# Changes at the interface of a minibinder with NrdR

The target is the transcriptional repressor NrdR from Betaproteobacteria.

Target sequence: MHCPFCNGEYTQVSDSRVVAGGTVVRRRRRCSLCGKRFTTHERLSKKFPQIVKRSGVREEYDRKKLESSMMIALRKRSISAIQLDEAIMDIESSLVHTGEREVSSRFVGEQVMRVLFHLDRVAWVRFASVYHNFDNVHDFQDSVAKLGMTDSYFCGE

Starting binder sequence: GSEKYIEIYLDENSELAKMFIEFMDLSPEEMKEKLREKMKNSKNAEEFESFFDKRLEESKGLSEDEREIKLLLAVVSILKKILNE

Backbone model:
């Protein structure tokens, strides 16, 4: 693989890891000519399904929309750009893996909840509070318990 | 990134969600002041402020993250009640 900075022919893989729930290979690379380091991700190349909103309106999947939604929940949280990027790749892999032409916006929200749960607990609570449109605190607490989060803090609600 | 992107994937037409987004990333004092703004026309404003003050006091001694979670849950509860007035 050529270096993206100097176009040198020879880059070396210094580390490889499976990320995004087993669906992406992250490789750390270094250029033999300019010495710069960079990261590549190897993943399935497929078209994403359309997103069907609760209204029934269909729209194209837009990675920037997903990223922006997650970044709002992650504001001032200590999450790296790589961590966020790989979390998004995890969600995108789940969309492709359905094999469907369409997925509901609810499904997308559930995938965001799944990845945020492991990234940052506060961001998970922020997102869940608006995503589920909870009619009462009990519905939110039930959702938290379903994810295996048990804490005396939640039990007092 | 804008609040519109949250609306697409967070059931963006929810009135609760629109109000709650304003509370994300606020300090406890900022949350209380924002709640006062939302409560100014509520017939139950004193009850809601007392409830939040109780949660605020109970949150002392928790970690920053646990405190934020406890207070955000209190905010959601109050906003739902305001919307049902």

All structures and effects on binding described here are computed predictions, not measurements.

## The N-terminal loop and helix 4

Candidate 1, with binder changes L10→I + L72→E, ranks worse than the start, which remains the running best. In the loop, L10 lies against target F127, V130 and Y131, whereas isoleucine reaches only F127. On helix 4, E72 gains a salt bridge to target R126, but the binder shifts and loses packing at its I6, A17 and F20. Those losses may outweigh the new charge pair.

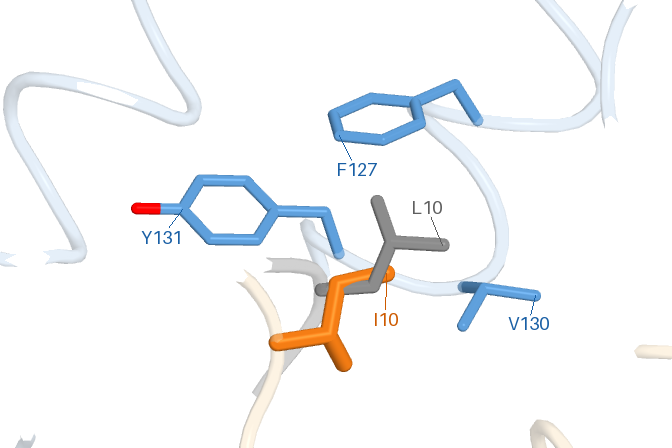
L10→I beside target F127, V130 and Y131, with the old side chain gray, the new one orange and target residues blue. Throughout, dashed lines are the polar contacts of just the one model drawn; a bond that most other predictions lack is treated as absent in the text.

Candidate 2, K80→I, gives a predicted gain and becomes the running best. The helix 4 lysine rests on target F134; isoleucine instead meets N136, V137 and F140. As the binder repositions, its V76 and S77 join the same patch. This largely nonpolar surface probably suits a branched hydrocarbon better than a charged side chain.

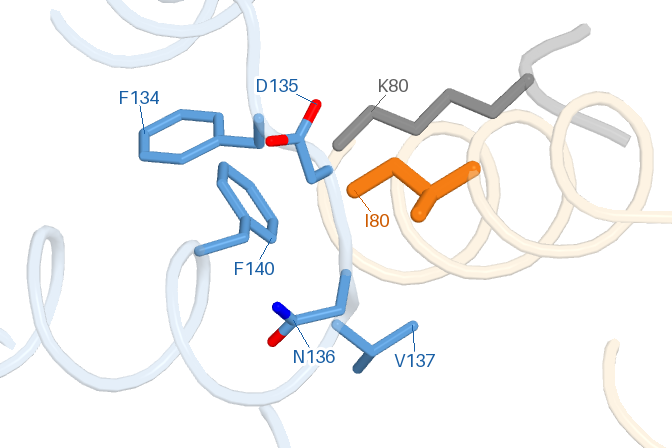
K80→I with target F134, N136, V137 and F140.

Predicted binding is weaker for candidate 3, S14→L. The loop serine touches target N133, while leucine finds no lasting partner, suggesting that a small polar residue fits better beside this amide.

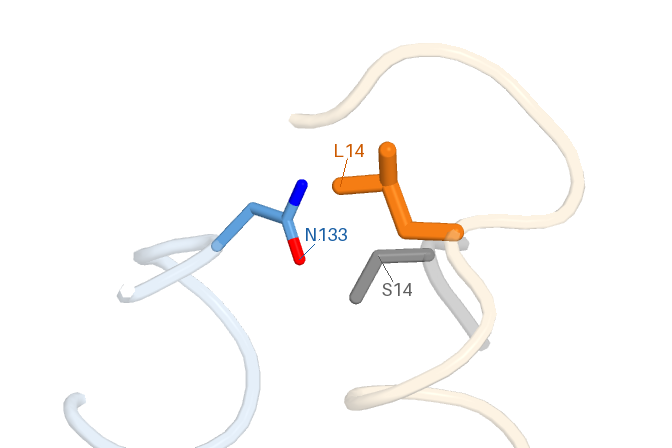
S14→L next to target N133.

## Helices 1 and 4 along the target's helical surface

Candidate 4, D65→Y + I69→M, brings a large predicted loss. Tyrosine hydrogen-bonds to the backbone of target R121 but gives up the aspartate's salt bridge to R77. Methionine keeps the isoleucine's partners and adds target M149, while binder F20 loses target V130. The missing salt bridge is a plausible cause, though neither change is tested alone.

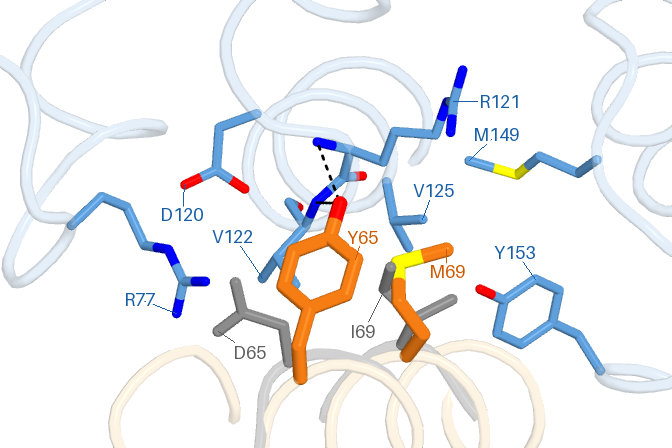
D65→Y + I69→M among target R77, R121, V122, V125, M149 and Y153.

Candidate 5, F20→Y in helix 1, is expected to reduce affinity. Either ring sits against target R126, S129 and V130, so the contacts offer no clear explanation.

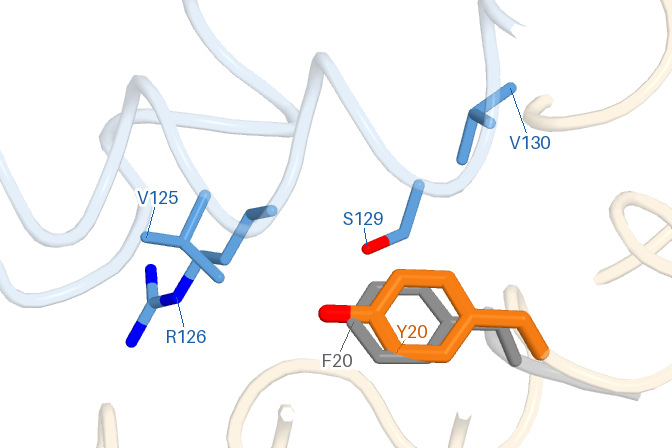
F20→Y against target R126, S129 and V130.

Candidate 6, I8→A + L73→S, is predicted to be neutral and is not kept. In the loop, alanine settles against target K65, which isoleucine only grazes. On helix 4, serine retains target F140 but gives up V125, V144, Y153 and F154. New loop contacts, including hydrogen bonds to target S105 and N133, may compensate.

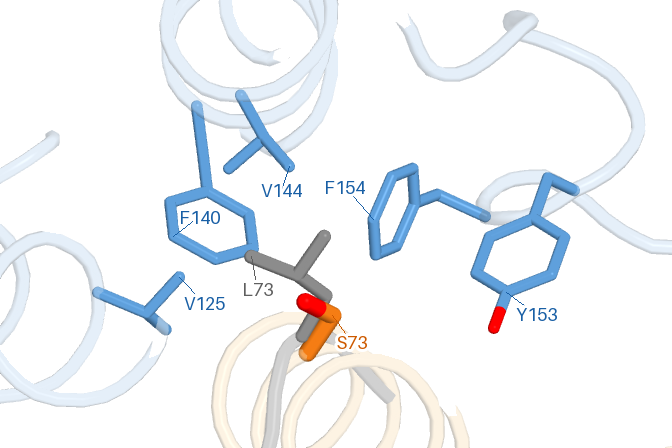
L73→S with target V125, F140, V144, Y153 and F154.

Candidate 7, A17→L + F20→Y, ranks far worse. Leucine contacts target V130 as alanine does, and tyrosine adds a hydrogen bond to target S129. Since the loss exceeds that of F20→Y alone, extra bulk at position 17 seems unwelcome, at least alongside tyrosine.

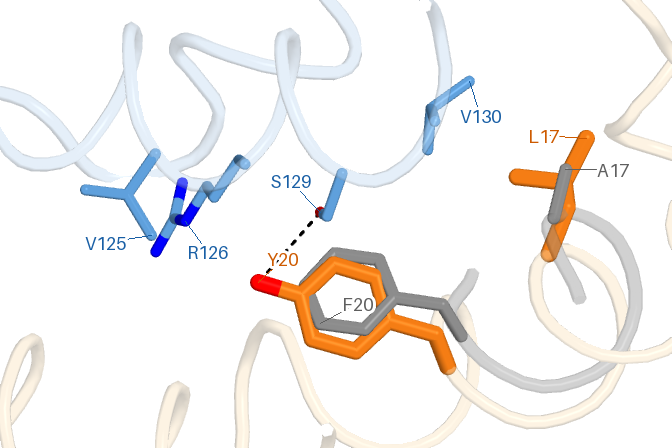
A17→L + F20→Y near target R126, S129 and V130.

With candidate 8, V76→T, predicted binding is about the same, and valine stays. The similarly shaped threonine preserves contact with target F140 and hydrogen-bonds to S129, perhaps just repaying the cost of taking its hydroxyl out of water.

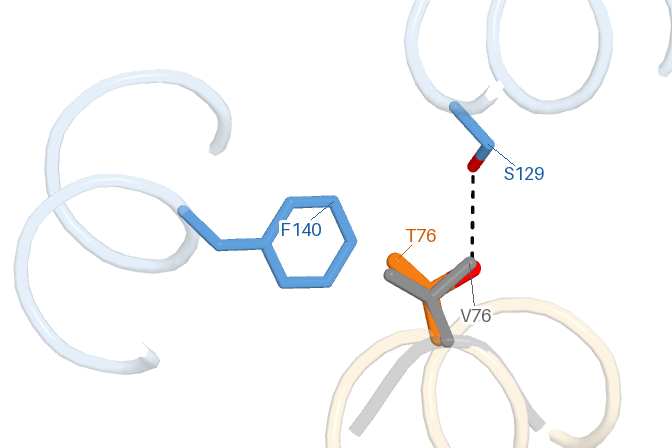
V76→T beside target S129 and F140.

## The binder's loops and helix 3

Candidate 9, I8→K + M24→H, is predicted to be strongly deleterious. Lysine gains a backbone hydrogen bond with target K53. Histidine stays against target R126 but lacks the methionine's backbone hydrogen bond to it, and binder F20 loses target V130. A disturbed fit around helix 1 could be responsible, but the two changes cannot be separated.

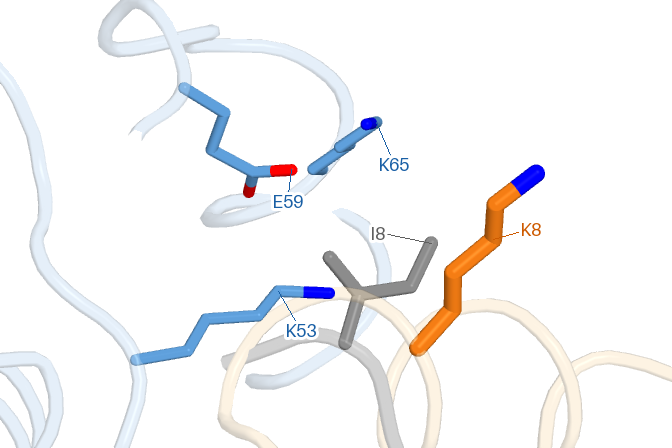
I8→K with target K53, E59 and K65.

Candidate 10, R55→Q in helix 3, ranks level with the running best and is set aside. Arginine hydrogen-bonds to the backbone of target F154 and C155 and touches G156. Glutamine keeps only the C155 bond, so the other contacts with this tail appear dispensable.

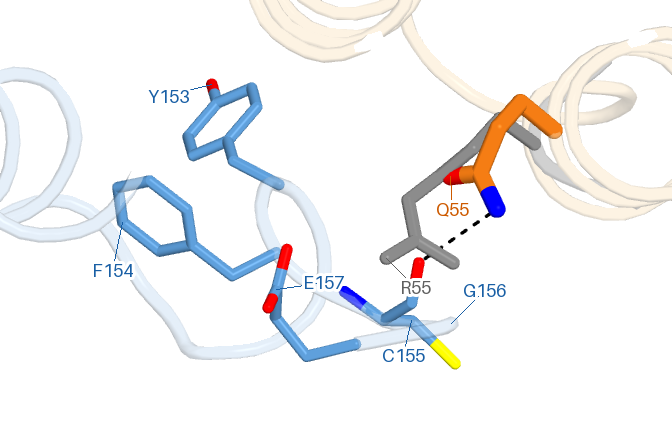
R55→Q along target Y153 to E157.

Candidate 11, E58→F, brings neither predicted gain nor loss and is also left behind. Glutamate only brushes target C155, and phenylalanine makes no stable contact, so the ring probably has nothing to bury against.

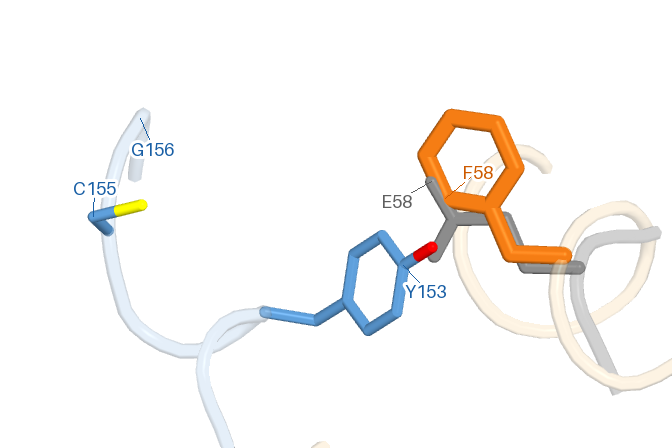
E58→F near target Y153, C155 and G156.

## The N-terminal loop and the surroundings of target Y153

Candidate 12, I6→F + E66→D, is expected to enhance affinity, and both changes enter the running best. On helix 4, E66 hardly reaches target Y153, whereas the shorter aspartate hydrogen-bonds to it and forms a salt bridge with R121. In the loop, position 6 trades packing on target I72 for a light touch on S69, while binder E7 pairs with target K65. A better-placed carboxylate is a reasonable explanation, although the loop may contribute too.

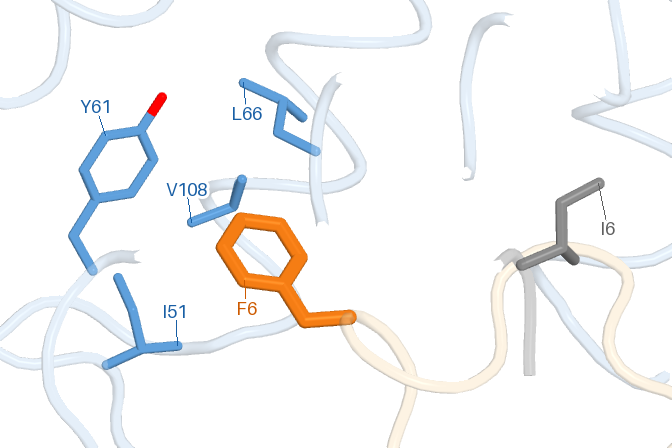
I6→F with target I51, Y61, L66 and V108, the old binder overlaid on the new pose.

Candidate 13, Y5→W + K54→N, ranks about the same and is not adopted. Y5 has no steady partner, while tryptophan covers target I72, A73, F127 and V130. However, asparagine drops the lysine's hydrogen bond to the backbone of target G156, and binder E7 parts from target K65. The gains and losses may cancel.

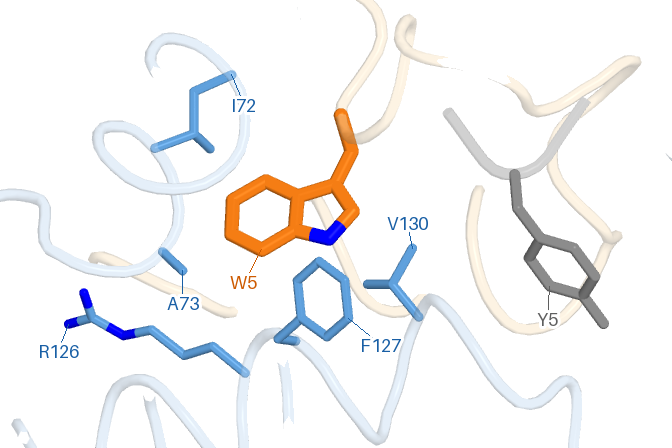
Y5→W with target I72, A73, F127 and V130, the old binder overlaid on the new pose.

Predicted binding is much weaker for candidate 14, D66→V + V76→A. Valine at 66 loses the links to target R121 and Y153, while alanine at 76 still touches F140. Binder F20 also comes away from target R126 and V130. This fits an important role for the carboxylate, without excluding a cost from shrinking position 76.

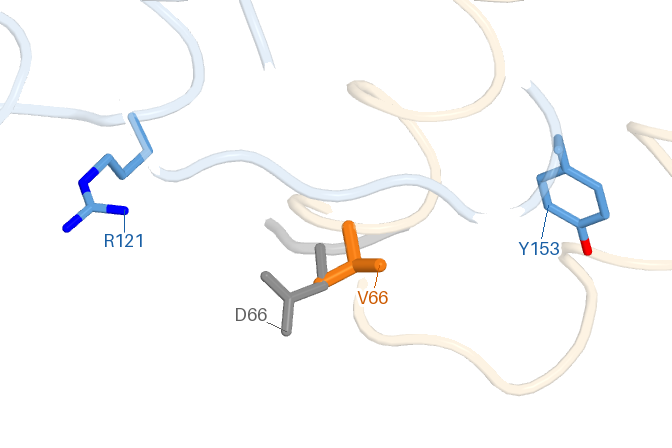
D66→V beside target R121 and Y153.

Candidate 15, L10→I + R55→E, is predicted to be neutral, leaving the running best unchanged. Here L10 only skims target V130, and isoleucine rests on Y131, so there may be less packing to lose than in candidate 1. Position 55 makes only glancing contact with the target's tail, whichever charge it carries.

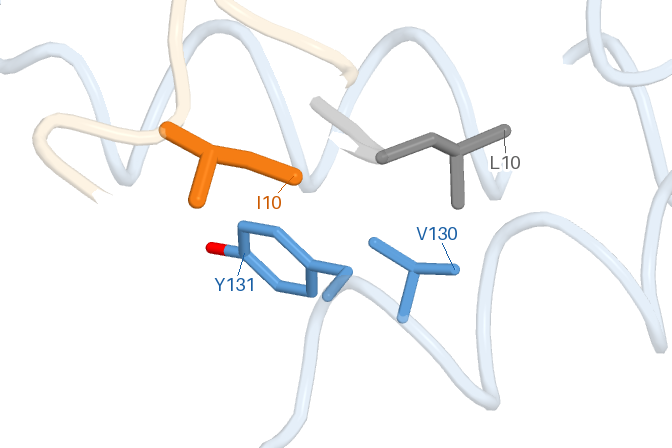
L10→I with target V130 and Y131, the old binder overlaid on the new pose.

Candidate 16, L26→F + K70→I, ranks better and is carried forward. On helix 4, the lysine's hydrogen bond to the backbone of target S152 gives way to isoleucine lying against Y153. Loop position 26 has no steady target contact before or after, though binder I8 and L16 now engage target S69 and F134, respectively. Nonpolar contact with the tyrosine may help, as may an indirect effect of F26.

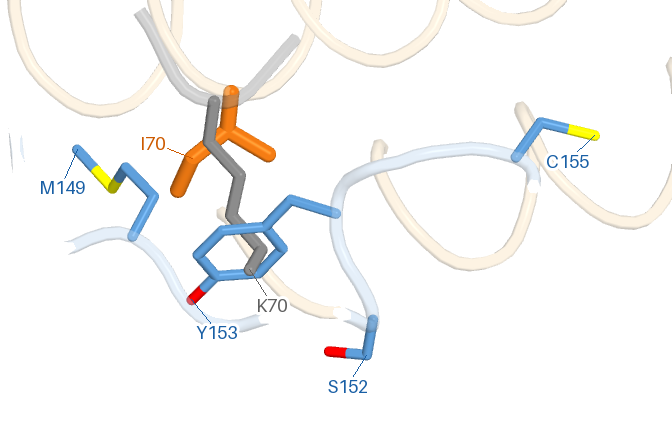
K70→I among target M149, S152, Y153 and C155.

## The whole interface

The overall best is candidate 16, which carries I6→F + L26→F + E66→D + K70→I + K80→I. It ranks far better than the start, and its interface is predicted with confidence.

Final binder sequence: GSEKYFEIYLDENSELAKMFIEFMDFSPEEMKEKLREKMKNSKNAEEFESFFDKRLEESKGLSEDDREIILLLAVVSILIKILNE

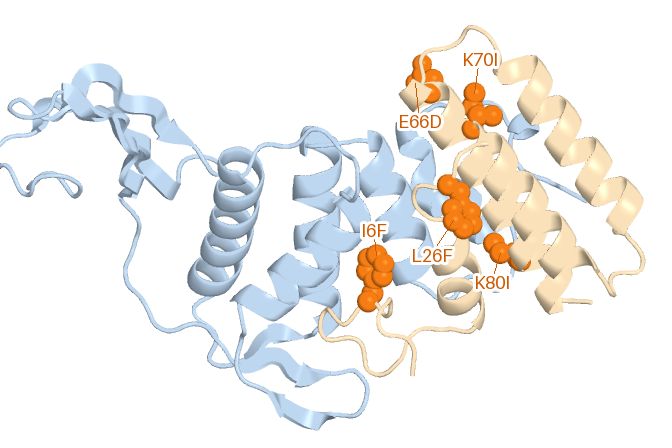
The final complex, with the target pale blue, the binder pale orange and side chains that differ from the start as orange spheres.

The predictions favor a helix 4 that combines nonpolar and acidic side chains. Isoleucine at 80, against target V137 and F140, is the only gain traced to a single change. Paired changes support isoleucine at 70 against target Y153, and aspartates at 65 and 66 facing target R77 and R121.

Elsewhere, the favored design places a small A17 and an aromatic F20 against target V130, M24 against R126, and a small polar S14 beside N133. Its loop residues F6, I8 and Y9 cover nonpolar target residues including I51, I72, V108 and F127.

The predictions argue against leucine at 14, tyrosine at 20 (especially with leucine at 17), lysine at 8 with histidine at 24, and combinations that remove the acid at 65 or 66. Changes tried at 55 and 58 make little difference, and an added hydrogen bond or salt bridge does not guarantee a predicted gain.